# Editing a minibinder against a Maricaulis acetyltransferase

An arginine, long and positively charged, stands out on a loop that continues through alanine, proline, threonine and histidine. That loop belongs to the target, an acetyltransferase (GNAT) domain-containing protein from Maricaulis, and the starting design was an 86-residue helical minibinder.

Target sequence: MPPEMLSGEGGAIRLCEHLEPRAPTHVPTLRYAIEAAGQTVGEVRVRLGDSDDLKRHFGQIGYEVYPAYRGRGHASLACQLALTVMRDLGYGEAWITCNPENLASRRVCDKAGAELVEIIDIPVEHVMYEHGIRQKCRYRIVL

Starting binder: MTEKERKVIEWAISYIDQGLELLELIRKTKDPEERERLQKALEKADYRLNFVQSSRPYVLSGHYPENDEILQEYNRKLEEYYKSLR

Co-folded model of the target and the binder:
Amino acid sequence: MPPEMLSGEGGAIRLCEHLEPRAPTHVPTLRYAIEAAGQTVGEVRVRLGDSDDLKRHFGQIGYEVYPAYRGRGHASLACQLALTVMRDLGYGEAWITCNPENLASRRVCDKAGAELVEIIDIPVEHVMYEHGIRQKCRYRIVL
Amino acid sequence: MTEKERKVIEWAISYIDQGLELLELIRKTKDPEERERLQKALEKADYRLNFVQSSRPYVLSGHYPENDEILQEYNRKLEEYYKSLR
Repeated sequence: MPPEMLSGEGGAIRLCEHLEPRAPTHVPTLRYAIEAAGQTVGEVRVRLGDSDDLKRHFGQIGYEVYPAYRGRGHASLACQLALTVMRDLGYGEAWITCNPENLASRRVCDKAGAELVEIIDIPVEHVMYEHGIRQKCRYRIVL
Repeated sequence: MTEKERKVIEWAISYIDQGLELLELIRKTKDPEERERLQKALEKADYRLNFVQSSRPYVLSGHYPENDEILQEYNRKLEEYYKSLR
């Protein structure tokens, strides 16, 4: 099934949990710890499925590096390893979204070879709009 | 914990409370049209909870100490919510 661990130059991701949906609107999610030099430095998630909401709003890959470890390439490596997970699971492409002003995340997508397909407006009825998000960049990577 | 991070937890709790209230109303309702309306509202509250849980996993994934009162409240209510869905 999903790989338990993937390593790259300078770090790894390790599967911590296969989150099964407990509520009707949730999707199955692979939660990986990002590891470097014997430390957990963040988390990357692979959200399973290919619905429009995933590909347009949430993204199939999401990551967050702990504040003390940011700016060291951890998110970029974690994203690239997560793309390998998606390829191993049989996906032909991956979609990553980020706010346009999130320059760090956009650089991660660029380094992964993702194509910026469009910047979309968030519909006023979407929960993201309620929380102040107005636009999303939609990045696509052929696997 | 920053004030922005605390706000994320407060939103999650608010959405859980909405879900719990809706589940109680669904249990009491005999009218099929009202039950359908309430179930759609529950899906919306659940979707909002999903958004918050997905947006800052660092904050909600237990990185902060378990003795933080607001996280204890969140975890307790979340378990009640998931139990009520079954």

Every structure and outcome here came from computation, not experiment. Each candidate was made from the best design so far and compared with it.

## Candidate 1

The first edit changed binder lysine 83 to glutamate, in helix 4, where the lysine had no steady target contact. The candidate outperformed the start in silico and became the best design so far. Glu83 formed a salt bridge with target Arg22, so an acid probably suited that positive neighbor better than another base.

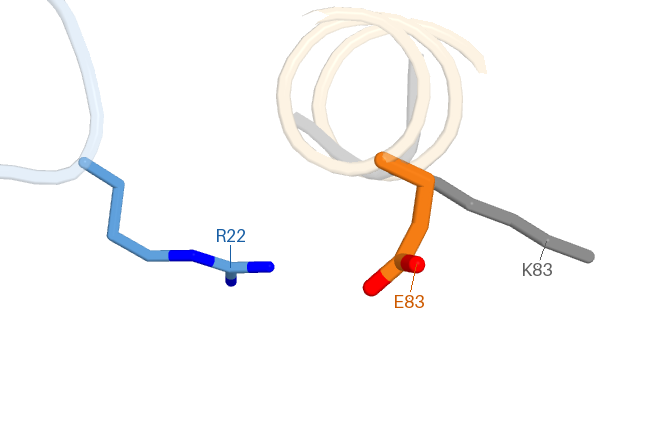
Lysine 83 to glutamate beside target Arg22, with the old side chain gray, the new one orange and target residues blue. Dashes in these pictures mark polar contacts in a single prediction; some don't hold up in repeat predictions, and the text doesn't count them.

## Candidate 2

In helix 3, binder leucine 60 to serine replaced a residue with no lasting target contact. This underperformed in silico and was dropped. Ser60 hydrogen-bonded to target Arg45, but binder Tyr58 lost its backbone hydrogen bond to target Glu64. The leucine may have helped hold this helix in position.

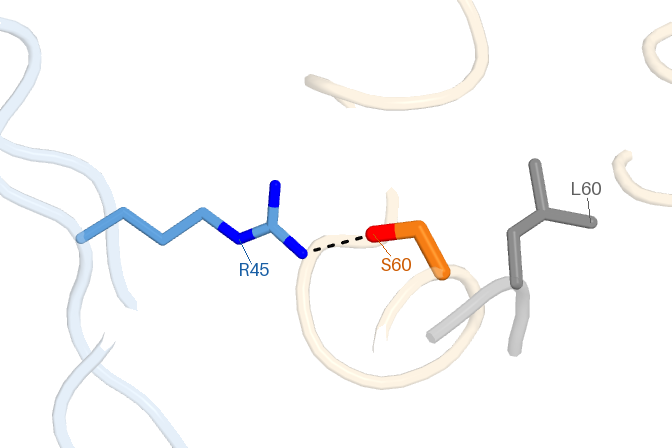
Leucine 60 to serine, with target Arg45.

## Candidate 3

Binder proline 57 to glutamine altered a helix 3 residue that rested against target Arg45. The computed result was about level, and the proline stayed. Gln57 kept that packing and hydrogen-bonded to Arg45 and, through its backbone, to target Glu64. Binder Arg56 lost its salt bridge with Glu64, so gains and losses may have cancelled.

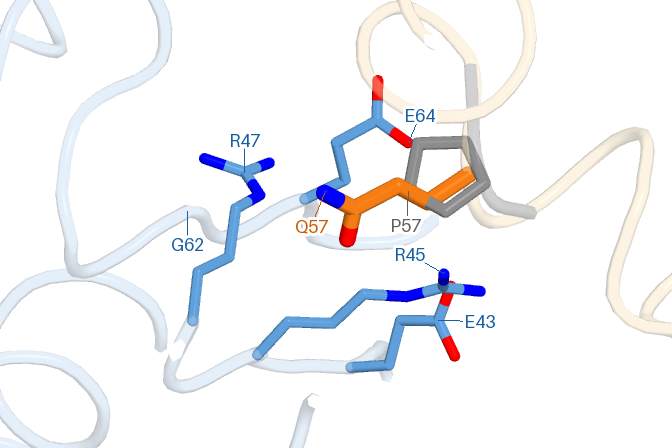
Proline 57 to glutamine, with target Glu43, Arg45, Arg47, Gly62 and Glu64.

## Candidate 4

Next came binder tyrosine 15 to leucine, in helix 1, where the hydroxyl-bearing ring hydrogen-bonded to target His131. In silico it underperformed by a wide margin and was discarded. Leu15 made no steady target contact, probably because it is shorter and has no polar tip to offer the histidine.

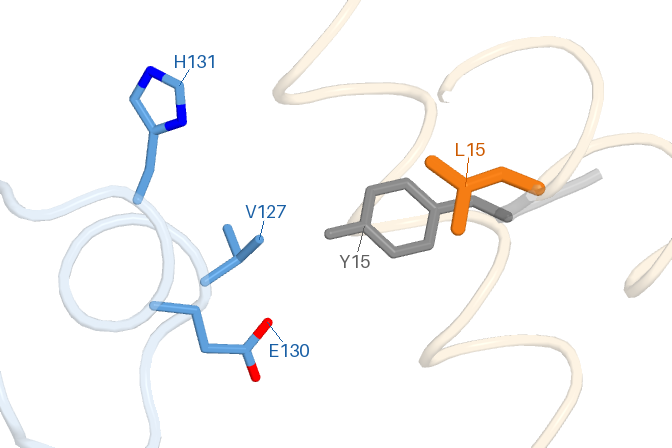
Tyrosine 15 to leucine, with target Val127, Glu130 and His131.

## Candidate 5

Binder tyrosine 58 to arginine replaced a helix 3 ring that lay against target Tyr66, while its backbone hydrogen-bonded to target Glu64. The candidate roughly matched the best design so far in silico and was not kept. Arg58 retained the backbone bond and leaned on both residues, although binder Arg56 lost its salt bridge and binder Pro57 left target Arg45. Arginine's long stem could apparently stand in for the ring.

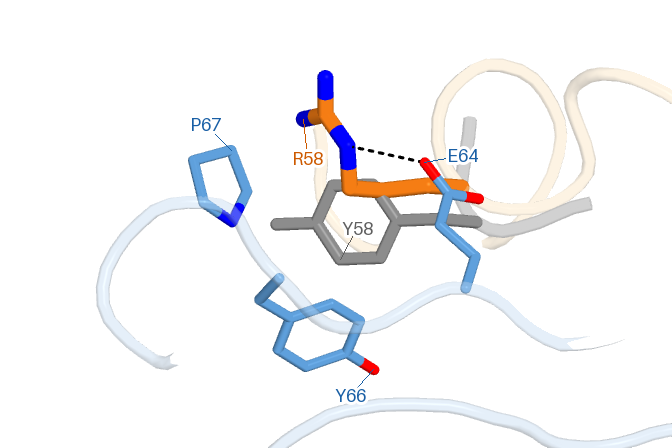
Tyrosine 58 to arginine, with target Glu64, Tyr66 and Pro67.

## Candidate 6

Two binder edits came together: tyrosine 47 to arginine and tyrosine 58 to arginine. Tyr47, in helix 2, nestled among target Thr25, Asp53, Phe58, His126 and Val127, hydrogen-bonding to Asp53, His126 and, by its backbone, Thr25. Tyr58 touched target Glu64 and Tyr66 as before.

The pair underperformed in silico, and both tyrosines stayed. Arg47 touched only Thr25, and Arg58 only Tyr66. Since the edit at 58 had been neutral alone, the likelier cause was losing Tyr47, whose ring and hydroxyl suited a partly greasy, partly polar pocket.

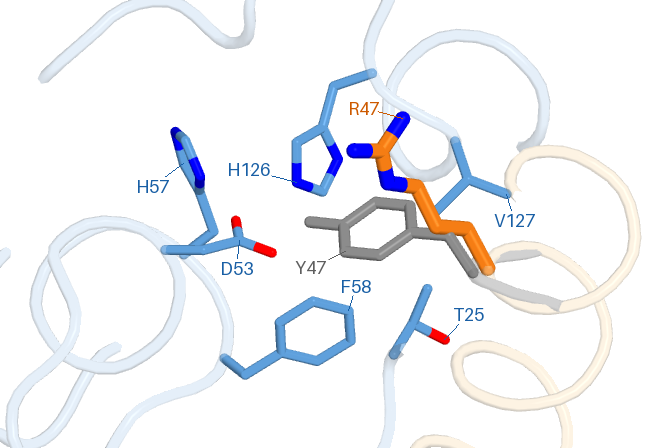
Tyrosine 47 to arginine, with target Thr25, Asp53, His57, Phe58, His126 and Val127.

## Candidate 7

Binder asparagine 50 to alanine removed a helix 2 amide that hydrogen-bonded to the backbone of target Thr25 and touched target His26. It underperformed in silico and was set aside. The binder shifted: Ala50 met target Ala23, while binder Tyr47 took over contacts with target Ala23 and Pro24 from binder Asp46. The amide may have kept the helix aligned with this loop.

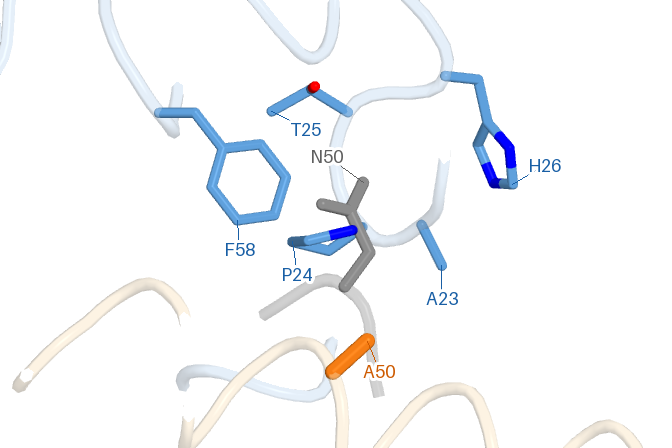
Asparagine 50 to alanine, with target Ala23, Pro24, Thr25, His26 and Phe58.

## Candidate 8

In helix 4, binder tyrosine 82 to glutamine replaced a ring lying against target Arg22. The best design so far outperformed this candidate in silico and was retained. Gln82 found no steady partner, and the binder moved, pulling its Asp46 off target Ala23 and Pro24. Aromatic faces pair well with arginine, so the ring plausibly steadied the whole arrangement.

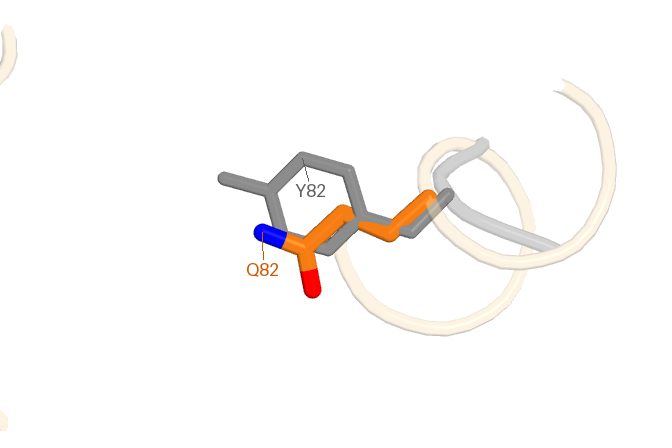
Tyrosine 82 to glutamine, with the old binder laid onto the new pose and no target residue near enough to draw.

## Candidate 9

Binder aspartate 46 to asparagine neutralized a helix 2 residue that sat against target Ala23, Pro24 and Thr25 and hydrogen-bonded to the threonine's side chain and backbone. Underperforming in silico, it was not carried forward. Asn46 held no steady contact, and binder Tyr47, Asn50 and Gln53 also lost hydrogen bonds to the loop. A carboxylate is a stronger acceptor than an amide and probably anchored this network.

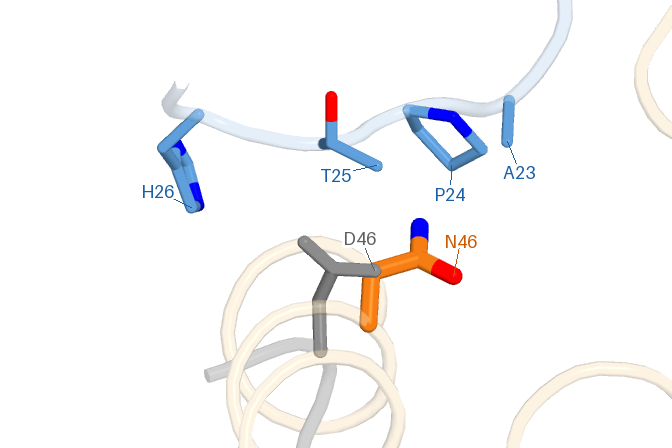
Aspartate 46 to asparagine, with target Ala23, Pro24, Thr25 and His26.

## Candidate 10

Binder threonine 2 to serine changed an N-terminal residue with no regular target contact. It made no appreciable difference in silico, and the threonine stayed. Ser2 had no partner either, as expected for a conservative edit away from the interface.

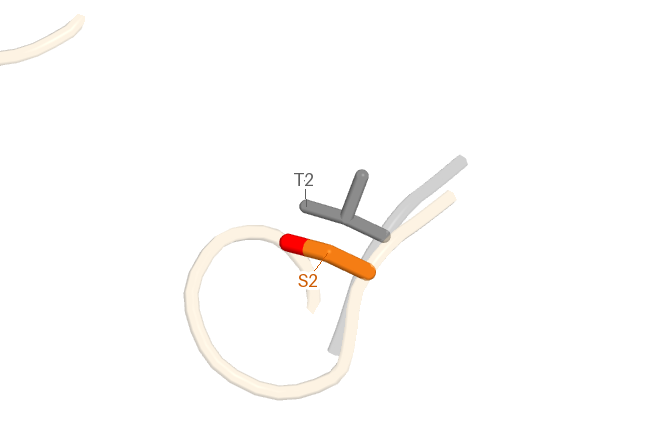
Threonine 2 to serine, with no target residue near enough to draw.

## Candidate 11

Binder asparagine 50 to serine revisited the amide that bonded to the backbone of target Thr25 and touched target His26. The serine version underperformed in silico and was dropped. Ser50 only grazed those residues, and binder Gln53 lost its hydrogen bond to His26. Like alanine, serine was probably too short to do the amide's job.

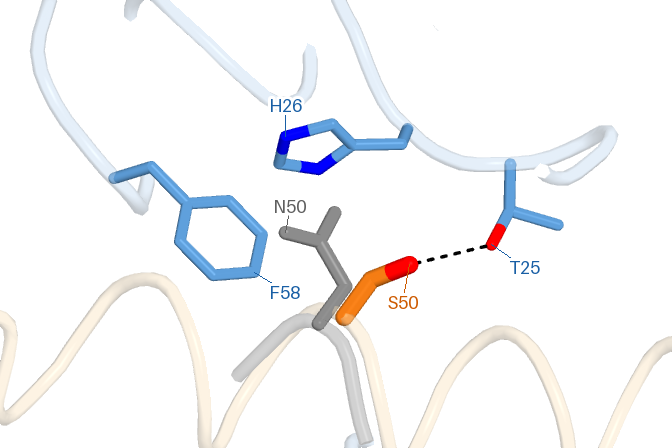
Asparagine 50 to serine, with target Thr25, His26 and Phe58.

## Candidate 12

This candidate combined binder glutamate 43 to leucine, in helix 2, with arginine 86 to glutamate, at the C-terminus. Glu43 had only brushed target Thr25, and Arg86 had no steady contact.

Together they outperformed the best design so far in silico, and both were carried forward. Leu43 settled against target Pro24, a sensible nonpolar pairing, while Glu86 took over the salt bridge to target Arg22 from binder Glu83. Neither edit was tried alone, so the credit could not be divided.

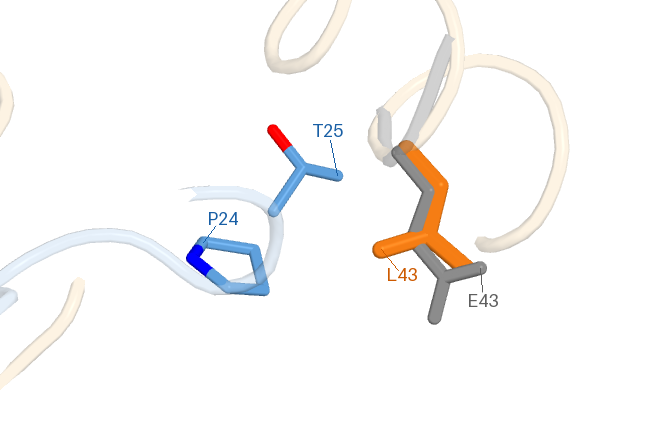
Glutamate 43 to leucine, with target Pro24 and Thr25.

## Candidate 13

Binder tyrosine 15 to leucine was tried on the updated design, where the tyrosine both leaned on and hydrogen-bonded to target His131. Once more it underperformed in silico, though less severely, and was discarded. Leu15 had no steady contact, and binder Tyr47 lost its backbone bond to target Thr25. The repeat supported a need for tyrosine's reach and hydroxyl.

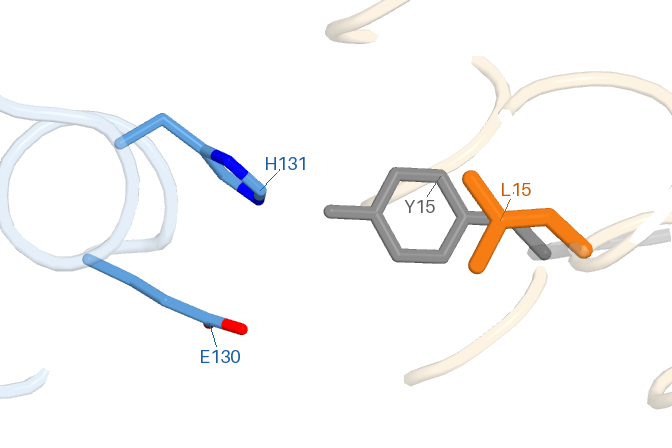
Tyrosine 15 to leucine, with target Glu130 and His131.

## Candidate 14

Binder histidine 63 to tyrosine enlarged a loop residue that touched target Tyr66. This candidate outperformed the best design so far in silico and replaced it. Tyr63 covered both target Tyr66 and Pro67, probably a benefit of the broader ring. Elsewhere, binder Lys44 reached target Val127 and binder Tyr58 hydrogen-bonded to target Arg70, while binder Arg56 gave up its salt bridge with target Glu64.

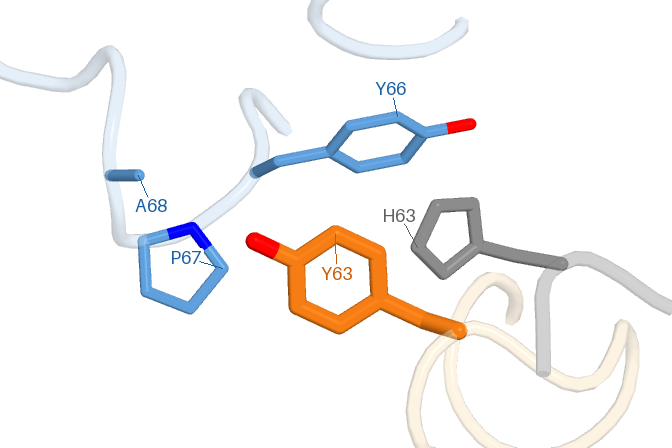
Histidine 63 to tyrosine, with target Tyr66, Pro67 and Ala68.

## Candidate 15

Binder tyrosine 63 to glutamate put an acid in place of the ring on target Tyr66 and Pro67. In silico the candidate underperformed, so Tyr63 remained. Glu63 formed a salt bridge with target Arg31 instead, and binder Lys44 lost contact with target Glu125 and Val127. The new charge pair apparently could not make up for the lost packing.

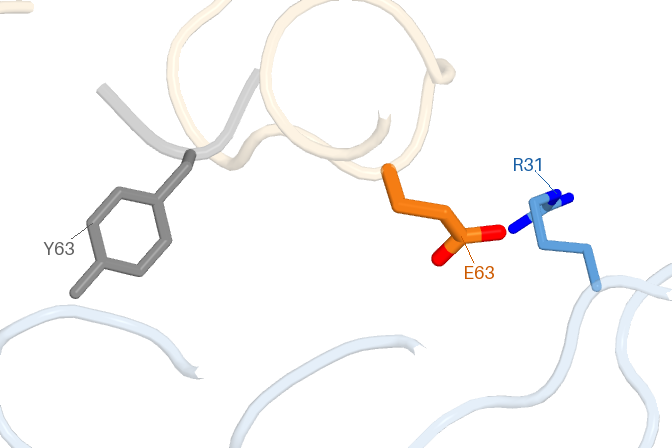
Tyrosine 63 to glutamate, with target Arg31 and the old binder laid onto the new pose.

## Candidate 16

Binder glutamate 83 to isoleucine changed a residue that by now only skimmed target Arg22. The two designs were about even in silico, and the glutamate stayed. Ile83 was just as marginal a contact. With binder Glu86 supplying the salt bridge, an acid at 83 seemed dispensable.

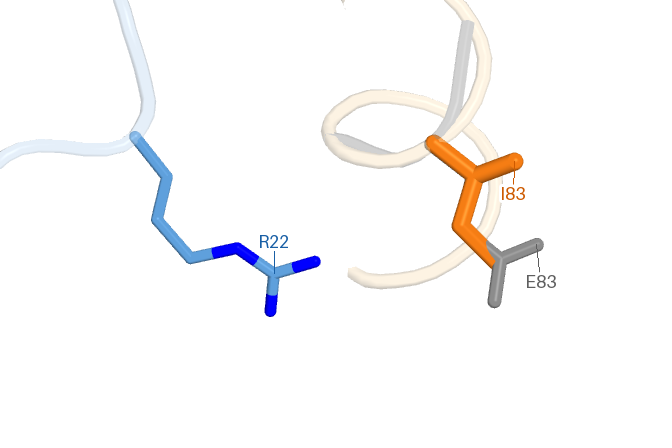
Glutamate 83 to isoleucine, with target Arg22.

## Candidate 17

Binder tyrosine 63 to isoleucine swapped the ring on target Tyr66 and Pro67 for a branched hydrocarbon. It underperformed in silico and was not kept. Ile63 touched Tyr66 but missed Pro67, and binder Lys44 again lost target Glu125 and Val127. Hydrophobicity alone seemed insufficient: of the residues tried here, only tyrosine spanned both Tyr66 and Pro67.

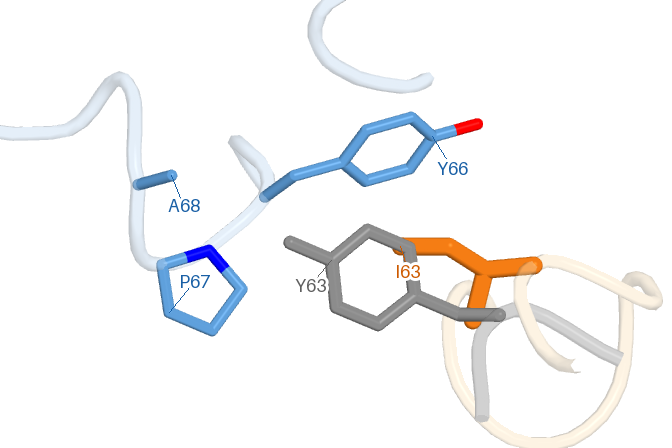
Tyrosine 63 to isoleucine, with target Tyr66, Pro67 and Ala68.

## What the predictions favor

The best design overall was candidate 14, carrying glutamate 43 to leucine, histidine 63 to tyrosine, lysine 83 to glutamate and arginine 86 to glutamate. It far outperformed the start in silico, with a confidently predicted interface.

Final binder: MTEKERKVIEWAISYIDQGLELLELIRKTKDPEERERLQKALLKADYRLNFVQSSRPYVLSGYYPENDEILQEYNRKLEEYYESLE

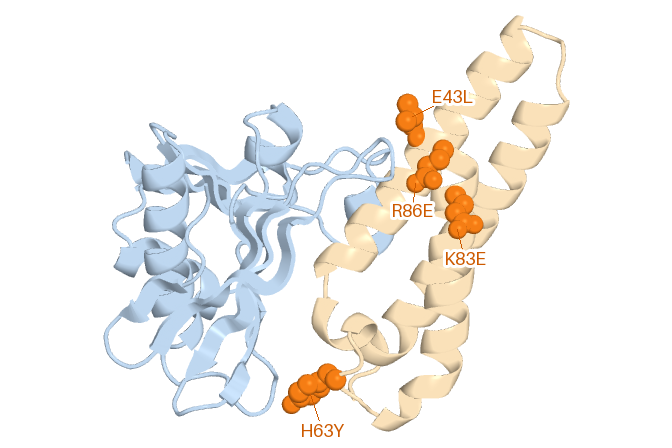
The final complex, with the target pale blue, the binder pale orange and side chains that differ from the start as orange spheres.

The predictions favor a helix 2 fitted closely to the target loop from Ala23 to His26, with a carboxylate at binder position 46, an amide at 50 and a tyrosine at 47 reaching target Asp53 and His126. Binder Phe51, never edited, covered the patch around target Val127, Met128 and Ile133. Leucine at 43 suited target Pro24, though it was only tried in a pair.

Around that core, they favor binder tyrosines at 15 for target His131, at 63 for target Tyr66 and Pro67, and at 82 for target Arg22, with an acid nearby at 83 or 86. Binder positions 2, 57 and 58 tolerated the edits tried. The things to avoid are neutralizing Asp46, shortening Asn50, replacing the tyrosines at 15, 47, 63 or 82 with non-aromatic residues, and trading Leu60 or Tyr63 for a new polar contact.